Designing a minibinder against an ArsR family transcriptional regulator

How does a small helical protein cover a greasy surface while also satisfying the charges and exposed backbone around it? That is the problem posed by this site on an ArsR family transcriptional regulator from Sphingomonadales, where helices rich in leucine, methionine and phenylalanine lie beside loops bearing acids and cysteines. The structures here are modeled, so every effect on binding is a prediction rather than a measurement.

Here is the target: MQGEQVWAVDALQALGHETRLTVFRMLVKAGPDGMMAGEIAQGCGVPPSTMSHHLANLERAGLATSERESRVIRYRADYAGMRSLLGFLMEDCCQGDPRLCADFSEITACKP

And here is the 63-residue starting binder: MSKKEKREKLKKKFKRQMRRRIREIMKGYDNEELVLEIIETLEYVFELMGDLFEEFFDDYLDN

Here is the predicted structure of the unmutated complex.
């Protein structure tokens, strides 16, 4: 888990920066198409090297993915990472009712 | 209460839980405005992924 997935605490810490939160919002709003790294840097008004560092941070936190497209890199919101973060954040509300608070994969795997 | 109303009540409960958990984890952050923006952003993600969550909740509530 720790080698390939980040804890929800790490994800929230990655979002704890004004530029990274802005970038994350842009990727979420862009949807499945994502955005080229240059578009993101220009939209935030920061140098490409600075943006590359922030995008790497988000990717390590499980909040973004990247794909090389010829001479550019495209970033997308990581939907699996977002689902995991939301699942963790909602976990405690169901302590008295396992049916409401069962983790996502466990419920889908154990359908009657 | 209708199934739609039960689903909306459950979604509100989950949003409330998310806010509480985020504030707990980020207790001590100096920038309270940033924490509020994080909360708003993740609530938006929750609504964006809502079709998946609604199907899950419908199966759960029906069974």
């Amino acid at each position: 888990m720790q080698g390939e997935q980040v804890w929800a605490v790490d994800a929230l810490q990655a979002l704890g920066h004004e530029t990274r939160l802005t970038v994350f919002r842009m990727l979420v709003k862009a949807g499945p198409d994502g955005m080229m790294a240059g578009e993101i840097a220009q939209g935030c008004g920061v140098p490409p090297s600075t943006m590359s560092h922030h995008l790497a941070n988000l990717e390590r936190a499980g909040l973004a993915t990247s794909e090389r497209e010829s001479r550019v890199i495209r970033y997308r919101a990581d939907y699996a990472g977002m689902r995991s973060l939301l699942g963790f954040l909602m976990e405690d509300c169901c302590q008295g009712d396992p049916r409401l608070c069962a983790d996502f994969s466990e419920i889908t795997a154990c359908k009657p | 209460m209708s199934k739609k109303e039960k689903r909306e009540k459950l979604k509100k409960k989950f949003k409330r839980q998310m806010r509480r958990r985020i504030r707990e984890i980020m207790k001590g952050y100096d920038n309270e405005e940033l924490v509020l923006e994080i909360i708003e952003t993740l609530e938006y993600v929750f609504e964006l992924m809502g079709d998946l969550f609604e199907e899950f909740f419908d199966d759960y509530l029906d069974n």

The binder's first helix lies against target L89, M90 and the following loop, while its second crosses target L15, L21, F24 and V28. Each step mutates the template, the best design so far, which stays in place unless a variant beats it. Mutations are always in the binder, and target residues are marked as such.

We begin with L10M+E37I+I38R, which is predicted to be severely damaging. No reliable bound arrangement emerges. In the template, E37 forms a salt bridge with target R25, and I38 rests against target L15 and L21. Removing that bridge while burying a charge is a plausible cause.

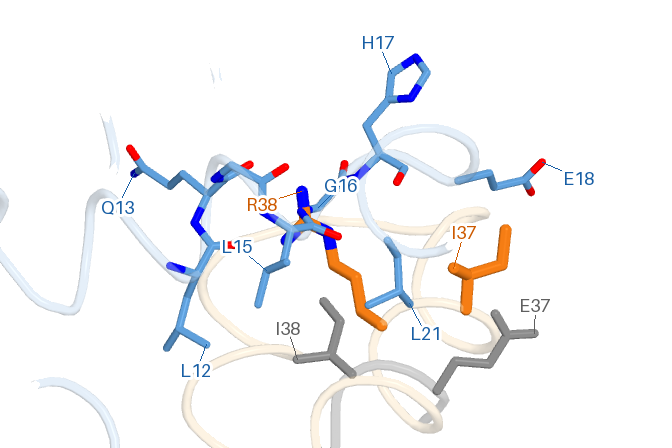
E37I+I38R, overlaid on the template's pose near target L15 and L21, with old side chains gray, new ones orange and target residues blue. Only one of the repeated predictions is pictured each time, with dashes for its possible hydrogen bonds; the text follows the consensus of the predictions, so the two can differ.

F14V+L42F+V45R is also predicted to be very harmful, and the binder cannot be placed with confidence. V45 normally nestles among target F24, V28 and M82, probably a poor home for arginine, though the other mutations also alter hydrophobic contact residues.

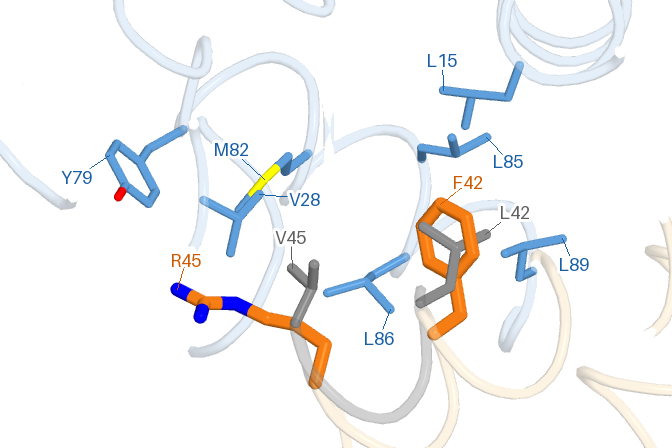
L42F+V45R near target V28, M82 and L85.

Next, L10A+Q17R+E24R is predicted to be advantageous and becomes the template. In the first helix, A10 gives up contact with target L100. R17, in glutamine's place, adds a salt bridge to target D92 and a hydrogen bond to the backbone of target M90. Position 24, previously without a steady partner, now bonds to the backbone of target C101 and A102. Arginine's reach and hydrogen-bond donors seem suited to this region, although no mutation can be credited alone.

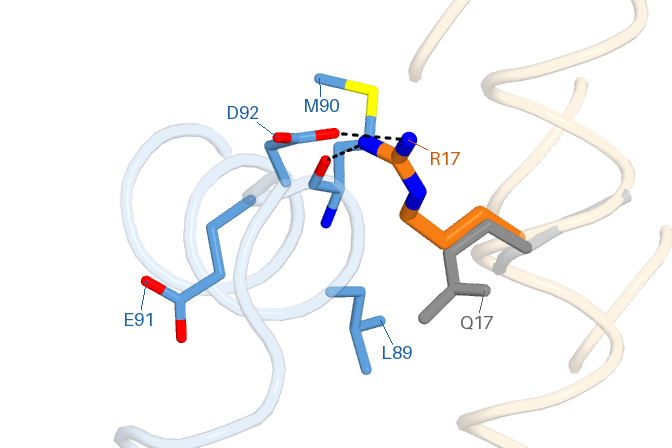
Q17R near target M90, E91 and D92, with the old binder overlaid on the new pose.

With R21M+I38R+M49W, we expect a far weaker binder, and no dependable pose appears. Methionine cannot replace R21's hydrogen bonds to the backbone of target L89 and E91. Arginine again takes a hydrophobic position, and tryptophan may crowd target Y79, M82 and R83.

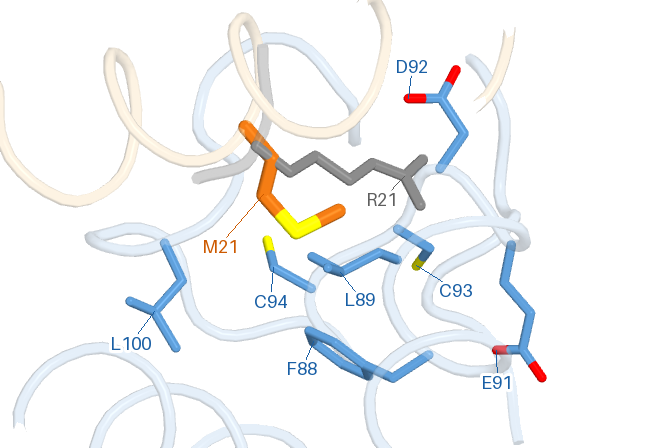
R21M near target L89, E91 and L100.

R20W+M26I+L34S is predicted to be strongly damaging. Position 20 only grazes the target either way, and I26 still meets target L12. Serine, however, loses the second helix's leucine contact with target G16 through E18 and L21. The binder shifts, perhaps because that anchor is gone.

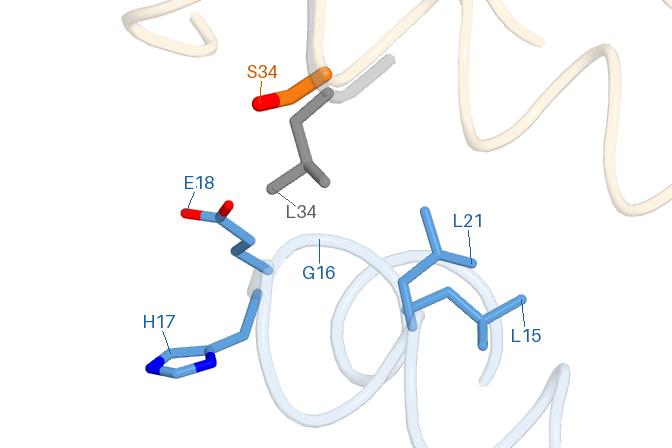
L34S near target G16, H17, E18 and L21.

For M18Y+R24Y+L48Y, the predicted effect is very harmful. Y18 keeps methionine's partners, target L89 and M90, and Y48 improves on a glancing contact with target V28. But Y24 loses the backbone bonds to target C101 and A102, which the extra packing may not repay.

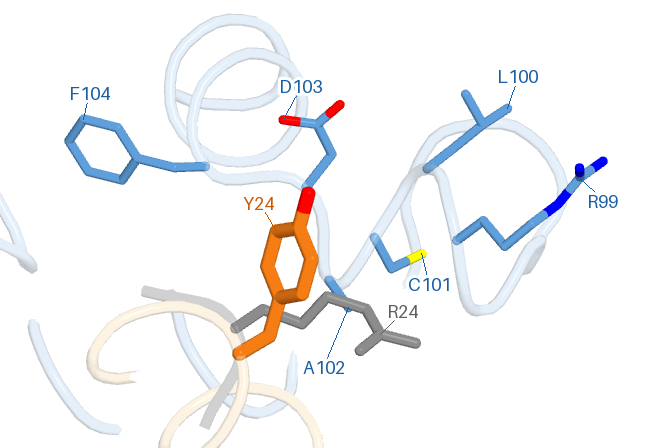
R24Y near target L100, C101 and A102.

K3R+Y29M+E32K is predicted to be helpful, and we carry it forward as the template. In the binder's loop, M29 touches target G16 as tyrosine does, while positions 3 and 32 have no steady partner before or after. The gains lie elsewhere: binder R20 reaches target A102, R21 meets target C94, and R24 bonds to the backbone of target R99. Contacts at the mutated sites do not explain the improvement.

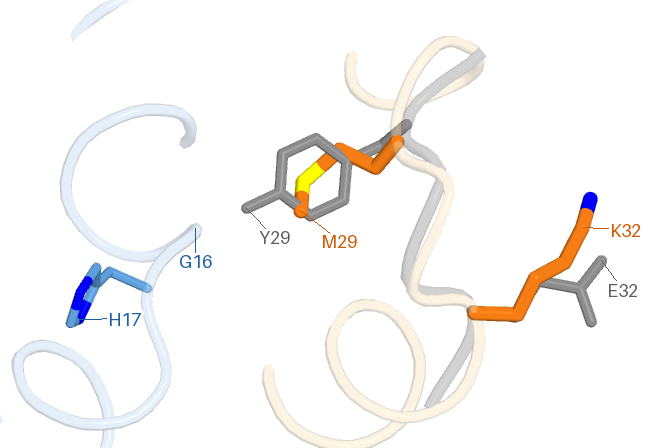
Y29M+E32K near target G16 and H17.

V45L+L52D+E55P is expected to be a weaker binder. L45 keeps valine's partners. In the third helix, D52 loses target L86 and M90, and P55 loses the salt bridge to target R83. Binder F53 picks up that surface, apparently without compensating, and proline may also disturb the helix.

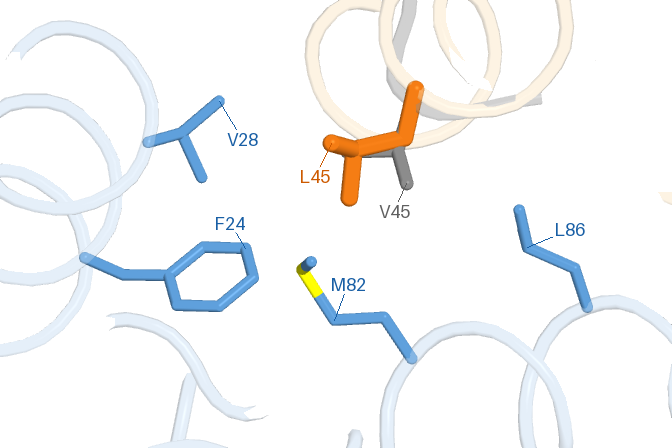
V45L near target F24, V28, M82 and L86.

V45L+E54I+D59K is predicted to be severely damaging. Position 45 has the same partners, and neither 54 nor 59 steadily touches the target, so the local contacts offer no explanation. Farther away, binder R21 loses a salt bridge to target E106, and R24 its bond to target R99.

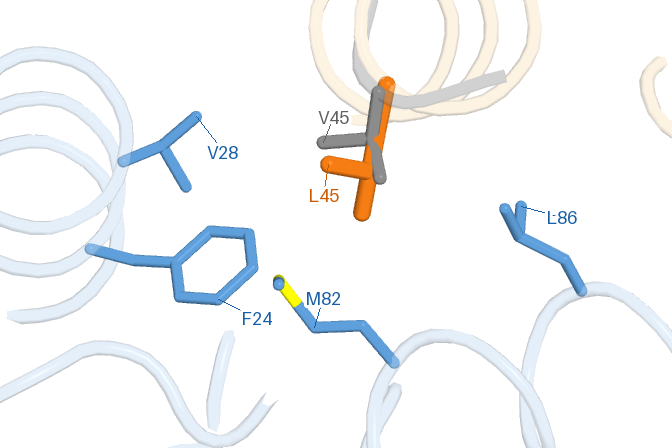
V45L surrounded by target F24, V28, M82 and L86.

Now take V45L+F46L+D59K, which is predicted to be harmful, though less so. L46 retains phenylalanine's contact with target M90, but L45 loses target L86. The arginine links to target E106 and R99 vanish again, suggesting that changes elsewhere can unsettle the first helix.

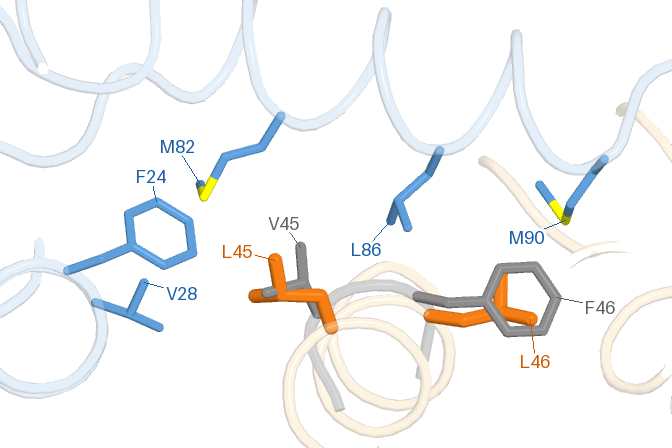
V45L+F46L near target F24, M82, L86 and M90.

R21V+R24W+L42W is expected to bind far more weakly. W42 extends beyond leucine's partners, target L85 and L86, to target L12, L15, F24, L63 and M82. Meanwhile, V21 and W24 lose the arginines' backbone bonds, and the bridge to target E106 goes too. Broader hydrophobic contact apparently cannot replace these, and may itself reflect crowding.

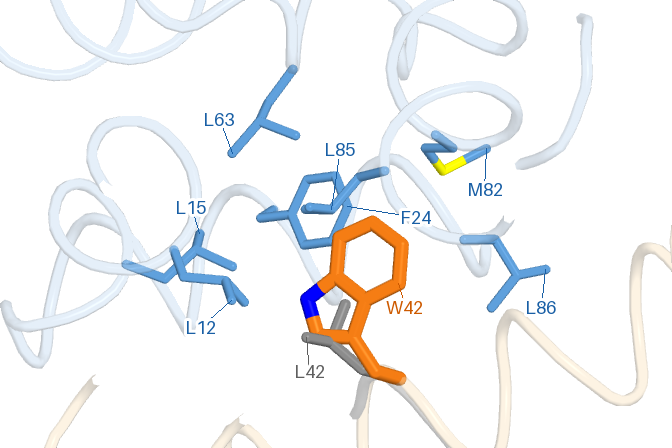
L42W near target L12, L15, F24, L63 and L85.

The prediction for V45L+L52D+D59K is strongly damaging. L45 loses target L86, and D52 only brushes target R83, whereas leucine also covers target L86 and M90. A carboxylate probably suits that greasy patch poorly. Every variant with V45L fares worse, but none isolates it.

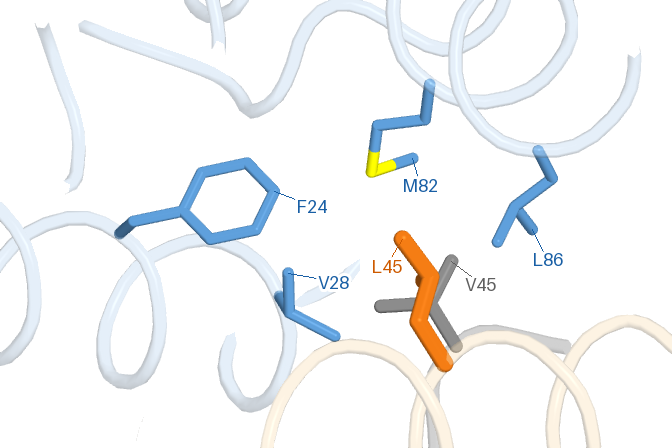
V45L beside target F24, V28, M82 and L86.

R17H+M26N+L52T is predicted to be very harmful, leaving no trustworthy pose. Histidine, shorter and mostly neutral, is unlikely to preserve the bridge to target D92. The other mutations put polar groups where the template covers target L12, L86 and M90.

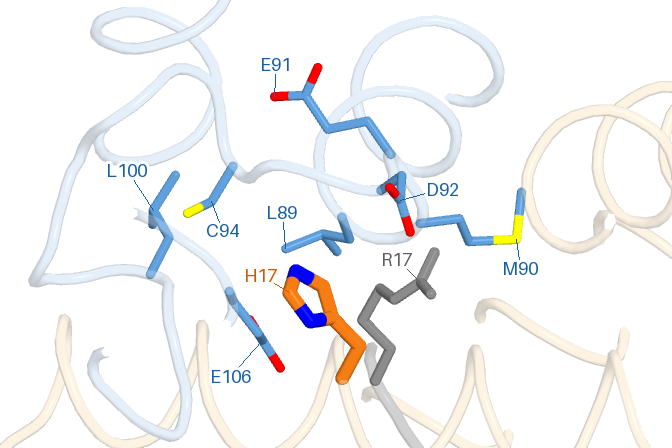
R17H, overlaid on the template's pose near target M90, E91 and D92.

From R17K+F46Y+L52V, we expect a much weaker binder. Lysine keeps the bridge to target D92 but loses the backbone bond and packing at target M90, hinting that charge is only part of arginine's contribution. Y46 trades target M90 for L86, and the shorter V52 loses steady contact.

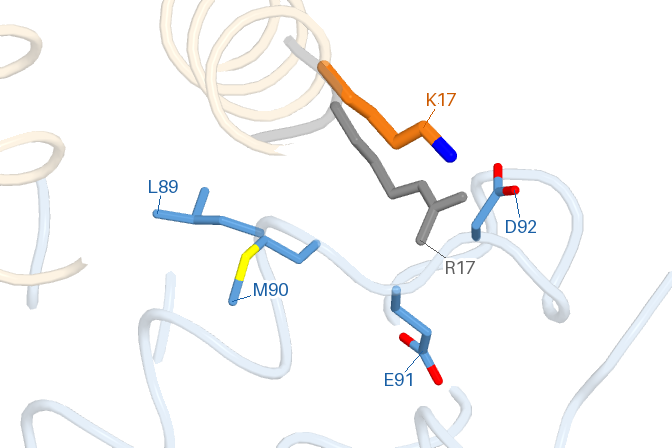
R17K near target M90, E91 and D92.

F14L+M26Q+M49Y is predicted to be severely damaging. L14 still touches target M90, and Q26 exchanges packing against target L12 for a backbone bond. In the loop, Y49 keeps target Y79 but loses target M82 and R83. The binder shifts and R21 loses its bond to target L89, so the cost may be widely spread.

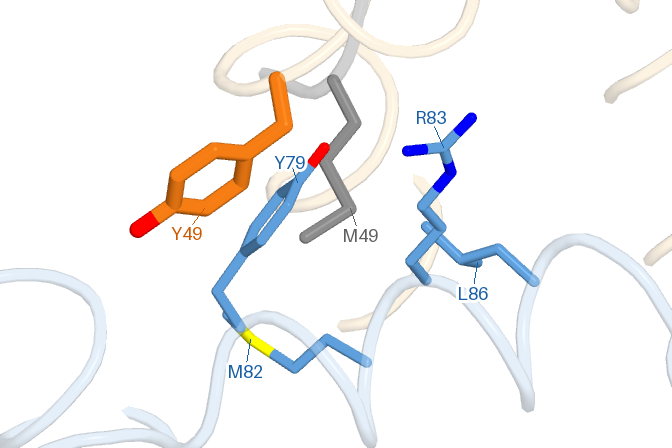
M49Y near target Y79, M82 and R83.

R17Y+I25M+I38Q is predicted to be highly harmful. Y17 bonds to the backbone of target D92 but forfeits the salt bridge, and M25 trades target L100 for A8 and F88. Q38 bonds to the backbone of target L12 while losing target L21. Binder R21 also loses its bonds to target L89 and E91, so the new bonds seem a poor exchange.

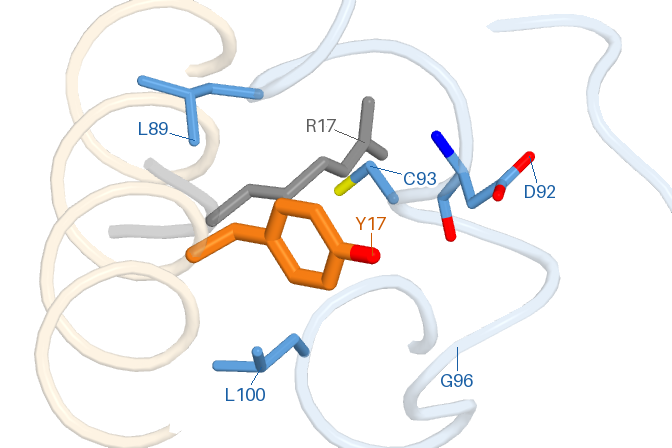
R17Y near target D92, C93 and L100, with the old binder overlaid on the new pose.

E43D+E55P+F56V is expected to be a far weaker binder. Position 43 has no steady partner either way. P55 drops the bridge to target R83, and V56 loses phenylalanine's hold on target G87, M90 and E91, plausibly loosening the third helix.

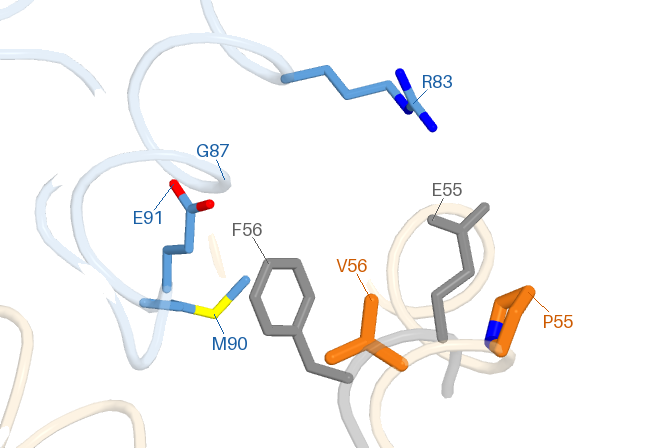
E55P+F56V near target R83, G87, M90 and E91.

The best design is therefore the template from the seventh step, carrying K3R+L10A+Q17R+E24R+Y29M+E32K. It is expected to be a far stronger binder than the start, and its interface is modeled with confidence.

Its sequence is: MSRKEKREKAKKKFKRRMRRRIRRIMKGMDNKELVLEIIETLEYVFELMGDLFEEFFDDYLDN

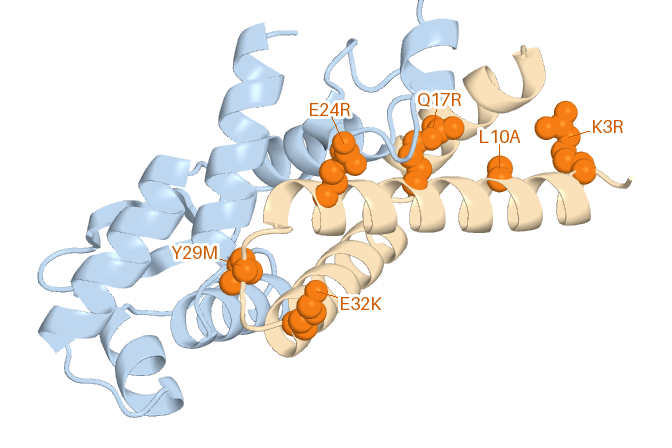
The final complex, with the target pale blue, the binder pale orange and side chains that differ from the start as orange spheres.

So what does this target want? Because the mutations come in groups, the role of each position is an inference. The predictions favor arginines at binder positions 17, 21 and 24, donating hydrogen bonds to the target backbone around L89 to E91 and R99 to C101. R17 also pairs with target D92, and R20 and R21 with target E106.

Beside that polar network, they favor hydrophobic side chains of moderate size: binder L34 and I38 near target L21, L42 and V45 near target L86, and M49 near target M82. Binder F14, M18, F46, L52 and F56 gather around target M90, while I22, I25 and M26 cover target L12. Acids at binder positions 37 and 55 meet target R25 and R83, respectively.

The predictions disfavor combinations that put charged or polar groups into the hydrophobic face, shrink the third helix's contact residues or introduce proline there, or trade the backbone-binding arginines for extra bulk.